Biochemist: Which surface of this Collinsella nucleotidyltransferase domain-containing protein does the minibinder cover?

Target: MRTLEEARNTLQISQEDIDFIIEGILRAGEPIVIIAYGSRARGEADEYSDYDILCLSALEGCELKEHSLAADGELWGLARDLDFLVLNVDEFRAGLKAGNEFACDVDRDGVVLYGTV

Starting binder: RRRRRAVLRYRRYRLELVPREINGRTHVSIKIHPIRNADDDDDGDLSPAAFYKRLYSEYNELFPQ

This is the structural model for those sequences.
Amino acid sequence: MRTLEEARNTLQISQEDIDFIIEGILRAGEPIVIIAYGSRARGEADEYSDYDILCLSALEGCELKEHSLAADGELWGLARDLDFLVLNVDEFRAGLKAGNEFACDVDRDGVVLYGTV
Amino acid sequence: RRRRRAVLRYRRYRLELVPREINGRTHVSIKIHPIRNADDDDDGDLSPAAFYKRLYSEYNELFPQ
């Protein structure tokens, strides 16, 4: 994954929207990392492309579901379509080891907006 | 028959709960779509608490732990 500094000229999400997303998620509880991925992280987006946002969390089970819904509630207000996903961090790491396509795509193309992996 | 995504409307937003298979397990993405040129939240008779209760219920139907 790349840092925001490394990806600044490729990532197609405005800094204003990045700040809004980070601030909103943190109000619902601090994740381990917030990652932008997908076509906007690759510089391949068009005007209809979603913001693709992944949070990696130490939570699992019902607590992870509740955190996901609470964070979602803080993200209303964007003028863009948002695709929001929360995964357990250990499950994501296991996916990388197993060669899972989604996890590998995020690792290859993702941009860290907040935190560290 | 495959389960379809759940679609909910609240205030000026349309939410979609979309099942995704990741590493052999089903997860749920939450898509948030602002409603352009919408009137106010005419479908939003629900209190915030009632809406989140319904949202949680729909989430669990798509992804029971």
């Amino acid at each position: 994954m790349r840092t925001l500094e490394e990806a600044r000229n490729t990532l197609q999400i405005s800094q204003e929207d990045i700040d809004f997303i980070i601030e909103g998620i943190l109000r619902a509880g601090e994740p381990i990392v917030i990652i932008a991925y997908g076509s906007r992280a690759r510089g391949e987006a068009d005007e209809y492309s979603d913001y693709d946002i992944l949070c990696l969390s130490a939570l699992e089970g019902c607590e992870l579901k509740e955190h996901s819904l609470a964070a979602d509630g803080e993200l209303w207000g964007l003028a863009r379509d948002l695709d929001f996903l929360v995964l357990n961090v250990d499950e994501f790491r296991a996916g990388l080891k197993a060669g899972n396509e989604f996890a590998c795509d995020v690792d290859r193309d993702g941009v860290v907006l907040y935190g560290t992996v | 028959r495959r389960r379809r995504r759940a679609v909910l409307r609240y205030r000026r937003y349309r939410l979609e709960l979309v099942p995704r298979e990741i590493n052999g397990r089903t997860h749920v993405s939450i898509k948030i779509h602002p409603i352009r040129n919408a009137d106010d939240d005419d479908d939003g008779d629900l209190s915030p608490a009632a809406f989140y209760k319904r949202l949680y219920s729909e989430y669990n139907e798509l992804f029971p732990q």

Structural biologist: It covers the target helix bearing Lys65, Glu66, Leu69 and Asp72, the loop around Trp76, a strand running from Leu82 to Leu87, and the region around Glu91 and Phe102. The binder's third strand pairs with that target strand, while its helix lies against the target's. All structures here are predictions, and every effect on binding is judged from a modelled interface rather than measured.

Biochemist: The first trial gives the binder valine in place of both Ile22 and Ile32, tyrosine in place of His33 and tryptophan in place of Phe51. What happens?

Structural biologist: Computed binding goes down. The shorter Val32 keeps its backbone pairing but loses target Asp72, and Tyr33 lacks histidine's hydrogen bond to target Asp81. Val22 and Trp51 keep their partners. No single substitution can be blamed.

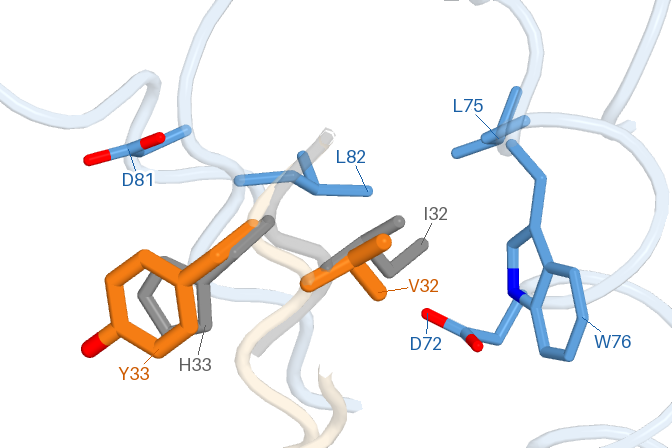
Valine in place of Ile32 and tyrosine in place of His33 near target Asp72, Trp76 and Asp81, with old side chains gray, new ones orange and target residues blue. Here and below, any dashes link polar atoms that lie close in one sampled model; the description keeps to bonds found in a majority of the models.

Biochemist: What about alanine in place of Ile22, with phenylalanine in place of both Val28 and Ile32?

Structural biologist: Computed binding goes down sharply, and the binder cannot be placed reliably. Ile22 lies against target Leu87 and Phe102, and Ile32 against Trp76 and Leu82. Shrinking one and enlarging the other may spoil both hydrophobic fits. Val28 only grazes the target.

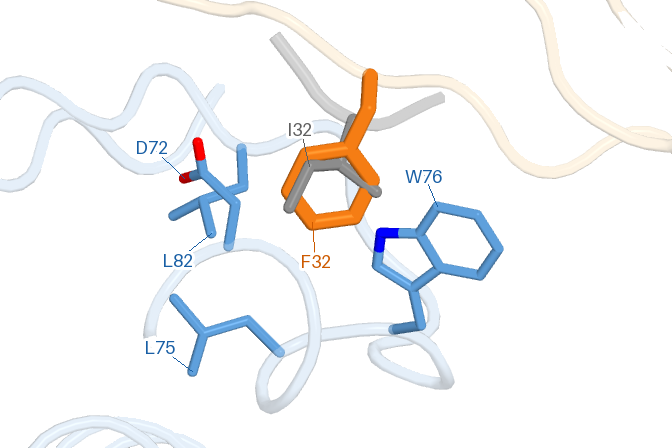
Phenylalanine in place of Ile32, near target Asp72, Leu75, Trp76 and Leu82.

Biochemist: And phenylalanine in place of Tyr13, plus serine in place of Ile22?

Structural biologist: Down goes computed binding, again with an uncertain placement. Phenylalanine has no hydroxyl to offer the backbone of target Gly77, and small, polar serine seems ill suited to target Leu87 and Phe102.

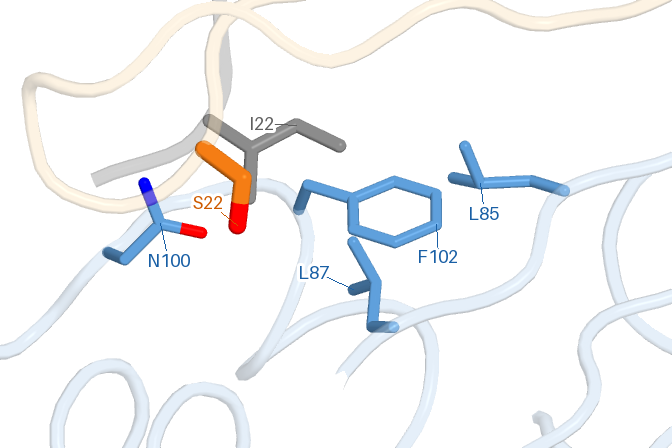
Serine in place of Ile22, near target Leu87 and Phe102.

Biochemist: Next come histidine in place of Tyr10, valine in place of Tyr13, glutamine in place of Asn23 and glycine in place of Pro34.

Structural biologist: Computed binding goes down. Gln23 and Gly34 gain hydrogen bonds to target Gly95 and Asp81, but binder positions 10 and 15 lose target Trp76, and Val13 drops the bond to Gly77. Thinner cover over that large indole ring may outweigh the gains.

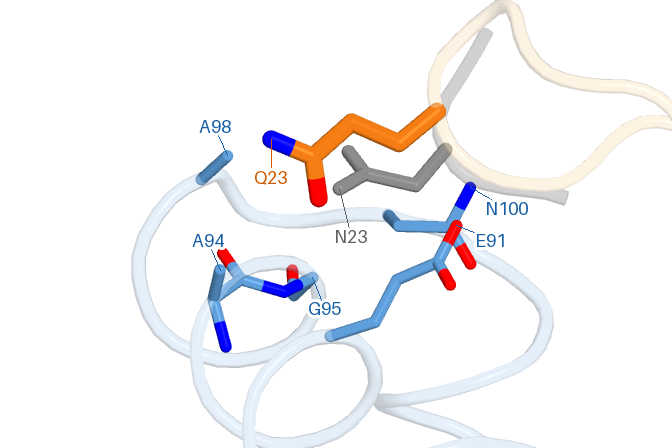
Glutamine in place of Asn23, near target Gly95 and Asn100.

Biochemist: How about tyrosine in place of Arg20 and lysine in place of Tyr56?

Structural biologist: The pair sends computed binding down. Lys56 forms a salt bridge with target Glu66 and still touches Leu69. Tyr20 rests on target Leu85 but gives up arginine's hydrogen bond to Tyr37. Their separate effects are unclear.

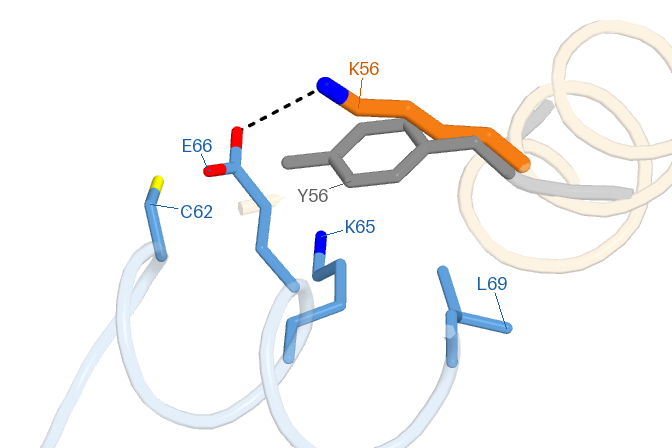
Lysine in place of Tyr56, near target Glu66 and Leu69.

Biochemist: Suppose we have leucine in place of Ile32, valine in place of Pro34 and methionine in place of Tyr59.

Structural biologist: Computed binding holds about level, so the starting design remains the incumbent. Leu32 keeps target Trp76 and Leu82, Met59 keeps Lys65 and Leu69, and Val34 trades proline's packing for a backbone bond to Asp81. The contacts with target Asp72 from position 32 and Tyr37 from position 20 both lapse, so neither looks essential.

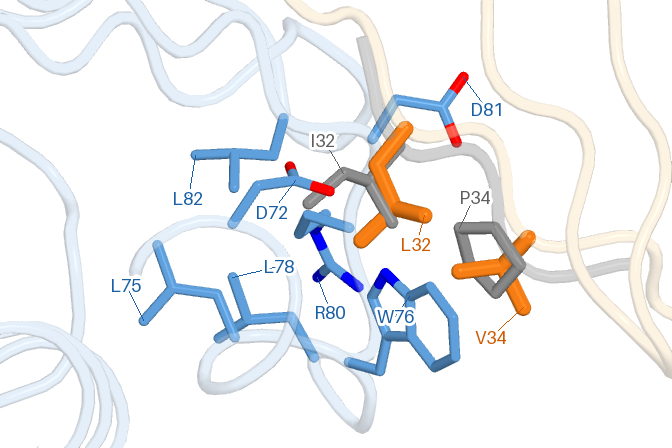
Leucine in place of Ile32 and valine in place of Pro34, near target Trp76, Asp81 and Leu82.

Biochemist: And glutamine in place of His33, with glutamate in place of Gln65?

Structural biologist: There is little change in computed binding. Gln33 preserves the hydrogen bond to target Asp81, which also gains a salt bridge from binder Arg36. The new terminal glutamate only brushes target Lys65, despite their opposite charges.

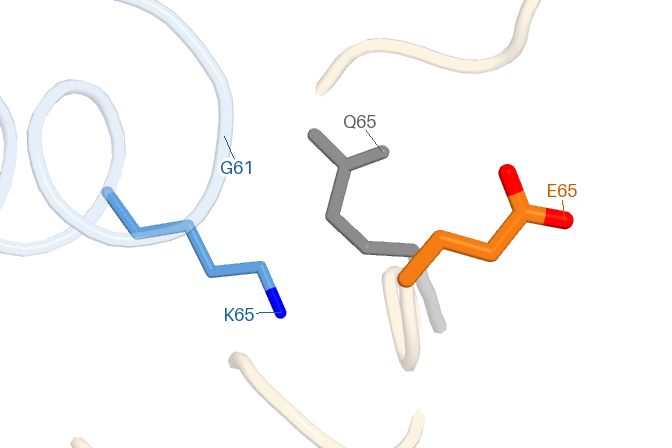
Glutamate in place of binder Gln65, near target Gly61 and Lys65.

Biochemist: What comes of isoleucine in place of Leu15 and glutamine in place of Tyr52?

Structural biologist: Computed binding goes up, making this the incumbent. Ile15 stays on target Trp76. Where Tyr52 leans on target Gly73, glutamine's amide donates a hydrogen bond to Asp72, and binder Ile30 now reaches target Ser68 and Leu69. Satisfying that carboxylate may help, though the two substitutions share the credit.

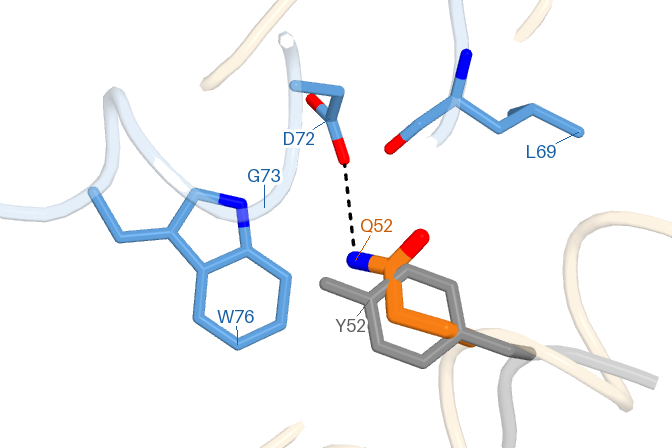
Glutamine in place of Tyr52, near target Asp72 and Gly73.

Biochemist: On that incumbent, what about asparagine in place of Arg20, leucine in place of Ile30, methionine in place of Leu55 and phenylalanine in place of Tyr56?

Structural biologist: Computed binding goes down. Asn20 appears too short for target Tyr37, Leu85 and Phe102, all of which arginine reaches here. Phe56 loses target Lys65, and binder Ser29 loses its bond to target Asp83. Met55 keeps target Leu69, while Leu30 adds packing on Phe84.

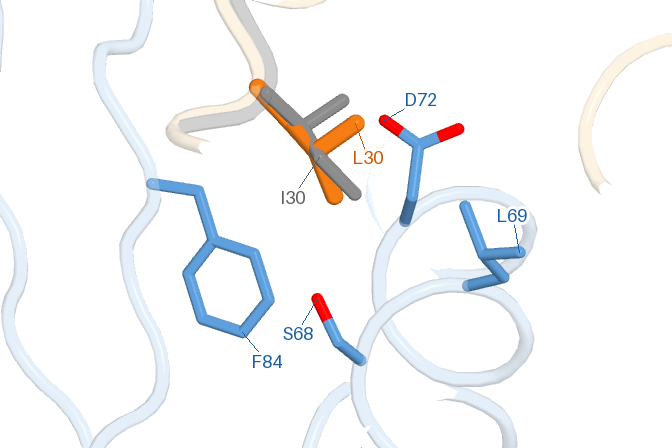
Leucine in place of Ile30, near target Ser68, Leu69, Asp72 and Phe84.

Biochemist: Now tyrosine in place of Phe51, arginine in place of Tyr56 and phenylalanine in place of Tyr59?

Structural biologist: Up goes computed binding, and all three carry forward. Tyr51 keeps its ring on target Trp76 and adds a hydrogen bond to Asp72. Arg56 bridges to target Glu66 while lying on Leu69, and Phe59 adds Ser68. Pairing the acids while keeping hydrophobic cover plausibly helps, but Lys56 makes the same bridge in a design that fares worse, so the bridge guarantees nothing.

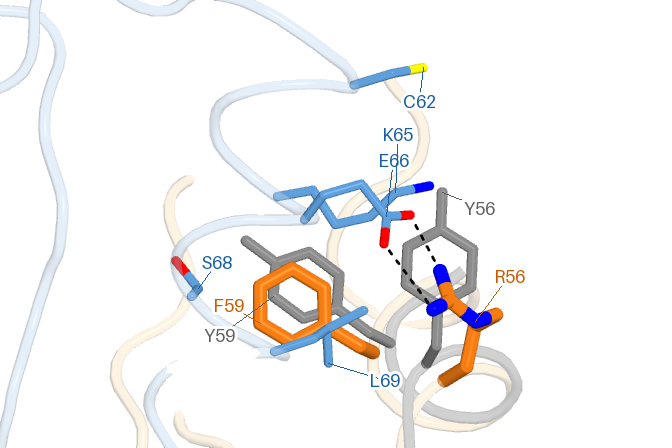
Arginine in place of Tyr56 and phenylalanine in place of Tyr59, near target Lys65, Glu66 and Leu69.

Biochemist: Then arginine in place of both His27 and Glu61, lysine in place of His33 and threonine in place of Ser47?

Structural biologist: With these, computed binding goes up, and all four join the incumbent. Arg27 turns a hydrogen bond with target Glu91 into a salt bridge and keeps Leu87. Lys33 touches target Asp81 without histidine's hydrogen bond. Thr47 and Arg61 make no lasting contact. The added positive charge may suit this acidic surface.

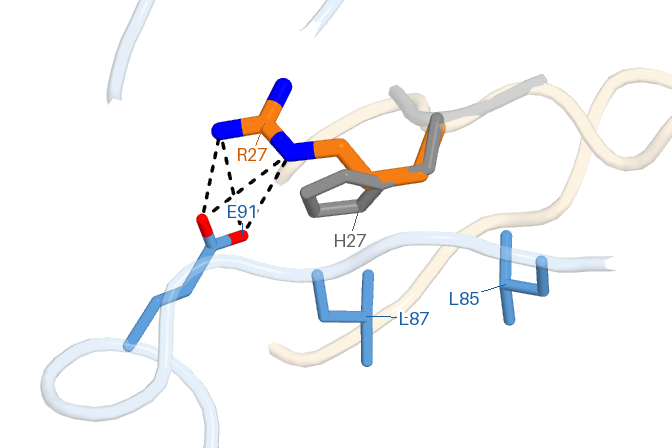
Arginine in place of His27, near target Leu87 and Glu91.

Biochemist: What of arginine in place of Tyr13, with isoleucine in place of both Arg27 and Leu55?

Structural biologist: That takes computed binding down. Arg13 shifts its hydrogen bond from the backbone of target Gly77 to that of Trp76, and Ile55 loses Asp72. Ile27 packs against target Leu85 and Leu87 but cannot pair with Glu91, although binder Arg25 takes over that bridge.

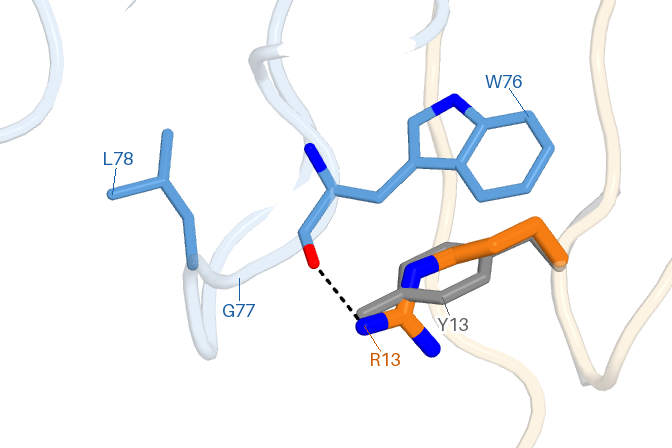
Arginine in place of Tyr13, near target Trp76 and Gly77.

Biochemist: And asparagine in place of both Ile15 and Arg25, tyrosine in place of Arg56 and lysine in place of Gln65?

Structural biologist: Computed binding goes down a long way. Asn15 abandons target Trp76 for a hydrogen bond to Asp72, and Tyr56 forfeits the Glu66 bridge. Binder positions 25 and 65 hardly engage the target before or after. Losing hydrophobic cover and a charge pair together probably explains the drop.

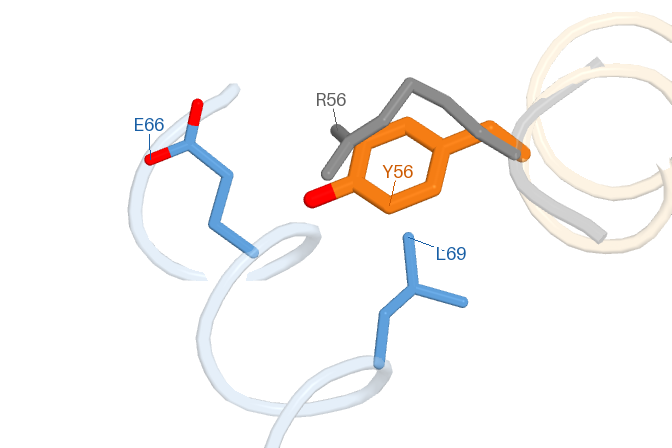
Tyrosine in place of Arg56, near target Glu66 and Leu69.

Biochemist: How do phenylalanine in place of Tyr10, alanine in place of Arg11 and proline in place of Ala38 fare?

Structural biologist: Computed binding stays about the same. Phe10 still meets target Trp76, suggesting the hydroxyl is dispensable. Ala11 settles against that tryptophan too, and position 38 remains off the interface.

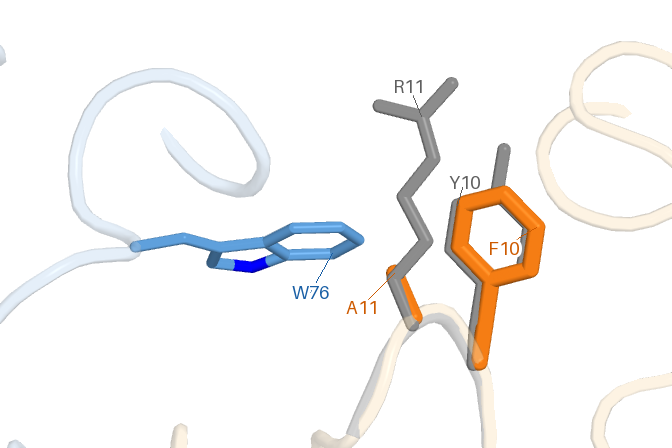
Phenylalanine in place of Tyr10 and alanine in place of Arg11, near target Trp76.

Biochemist: What about alanine in place of Lys53 and aspartate in place of Asn60?

Structural biologist: Computed binding hardly moves. Position 53 has no stable contact either way. Asp60 converts a hydrogen bond with target Lys65 into a salt bridge, but binder Arg56 now sits near that lysine, and repulsion may cancel the gain.

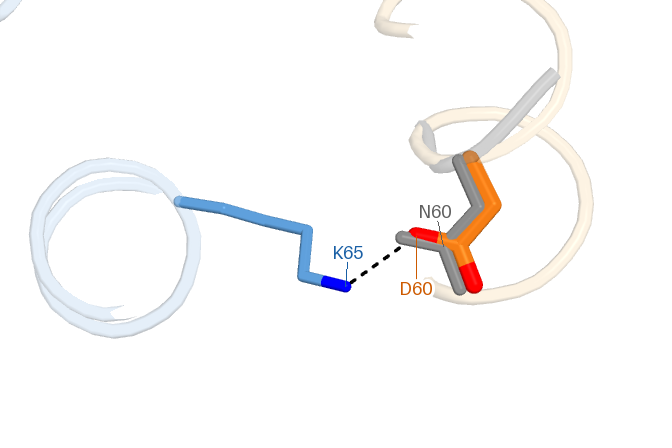
Aspartate in place of Asn60, near target Lys65.

Biochemist: And aspartate in place of Asn60 with lysine in place of Arg54?

Structural biologist: Again computed binding is essentially unchanged. Position 54 stays clear of the target, and the same bridge and like-charge approach recur, supporting that reading.

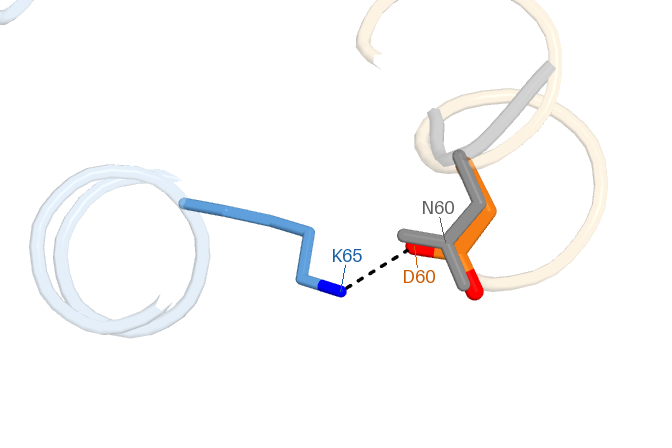
Aspartate in place of Asn60, beside target Lys65.

Biochemist: What happens with valine in place of Ile22 and phenylalanine in place of Lys33?

Structural biologist: Computed binding is about level. Val22 keeps target Leu87 but loses Phe102, Phe33 still touches Asp81, and binder Lys31 bridges to target Asp83. Both positions seem to have some latitude.

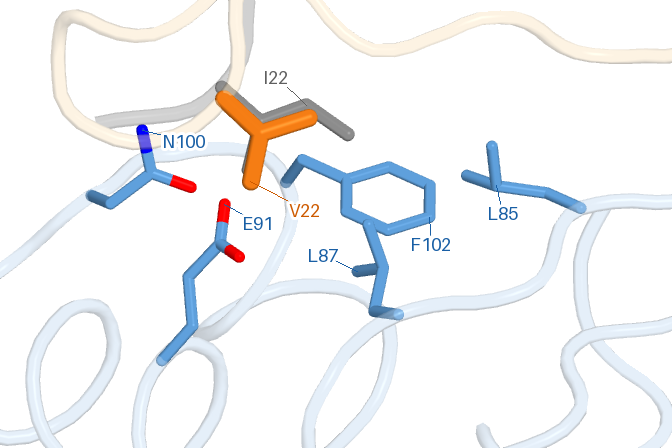
Valine in place of Ile22, near target Leu87 and Phe102.

Biochemist: Which design is best overall?

Structural biologist: The incumbent carrying Ile15, Arg27, Lys33, Thr47, Tyr51, Gln52, Arg56, Phe59 and Arg61. Its computed binding is far above the start's, and its interface is predicted with confidence.

Final binder: RRRRRAVLRYRRYRIELVPREINGRTRVSIKIKPIRNADDDDDGDLTPAAYQKRLRSEFNRLFPQ

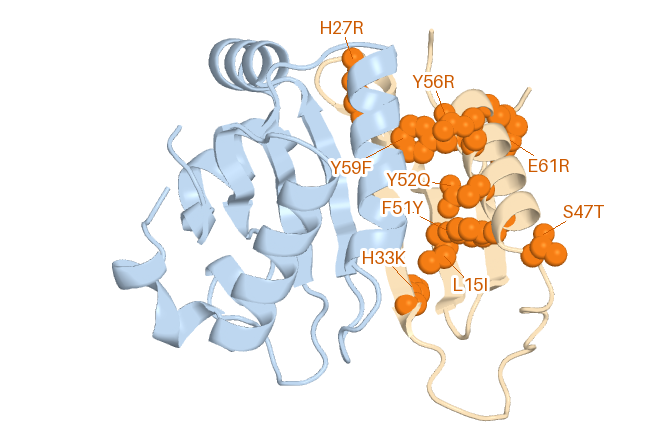
The final complex, with the target pale blue, the binder pale orange and side chains that differ from the start as orange spheres.

Biochemist: So what does this target want?

Structural biologist: The predictions favor backbone pairing from binder positions 30 and 32 to target Phe84 and Leu82, with isoleucine or leucine at 32. They favor aromatics at 10, 13 and 51 and an aliphatic residue at 15 around target Trp76, isoleucine or valine at 22 on Leu87, and hydrophobic residues at 55 and 59 over Leu69. For the target's acids, they favor arginine at 27 for Glu91, arginine at 56 for Glu66, and a hydrogen-bond donor such as Tyr51 for Asp72. Position 33 is permissive.

They argue against uncovering target Trp76, against alanine or serine at binder position 22, phenylalanine at 32 and a short side chain at 20. Because the substitutions come in groups, each of these preferences is an inference.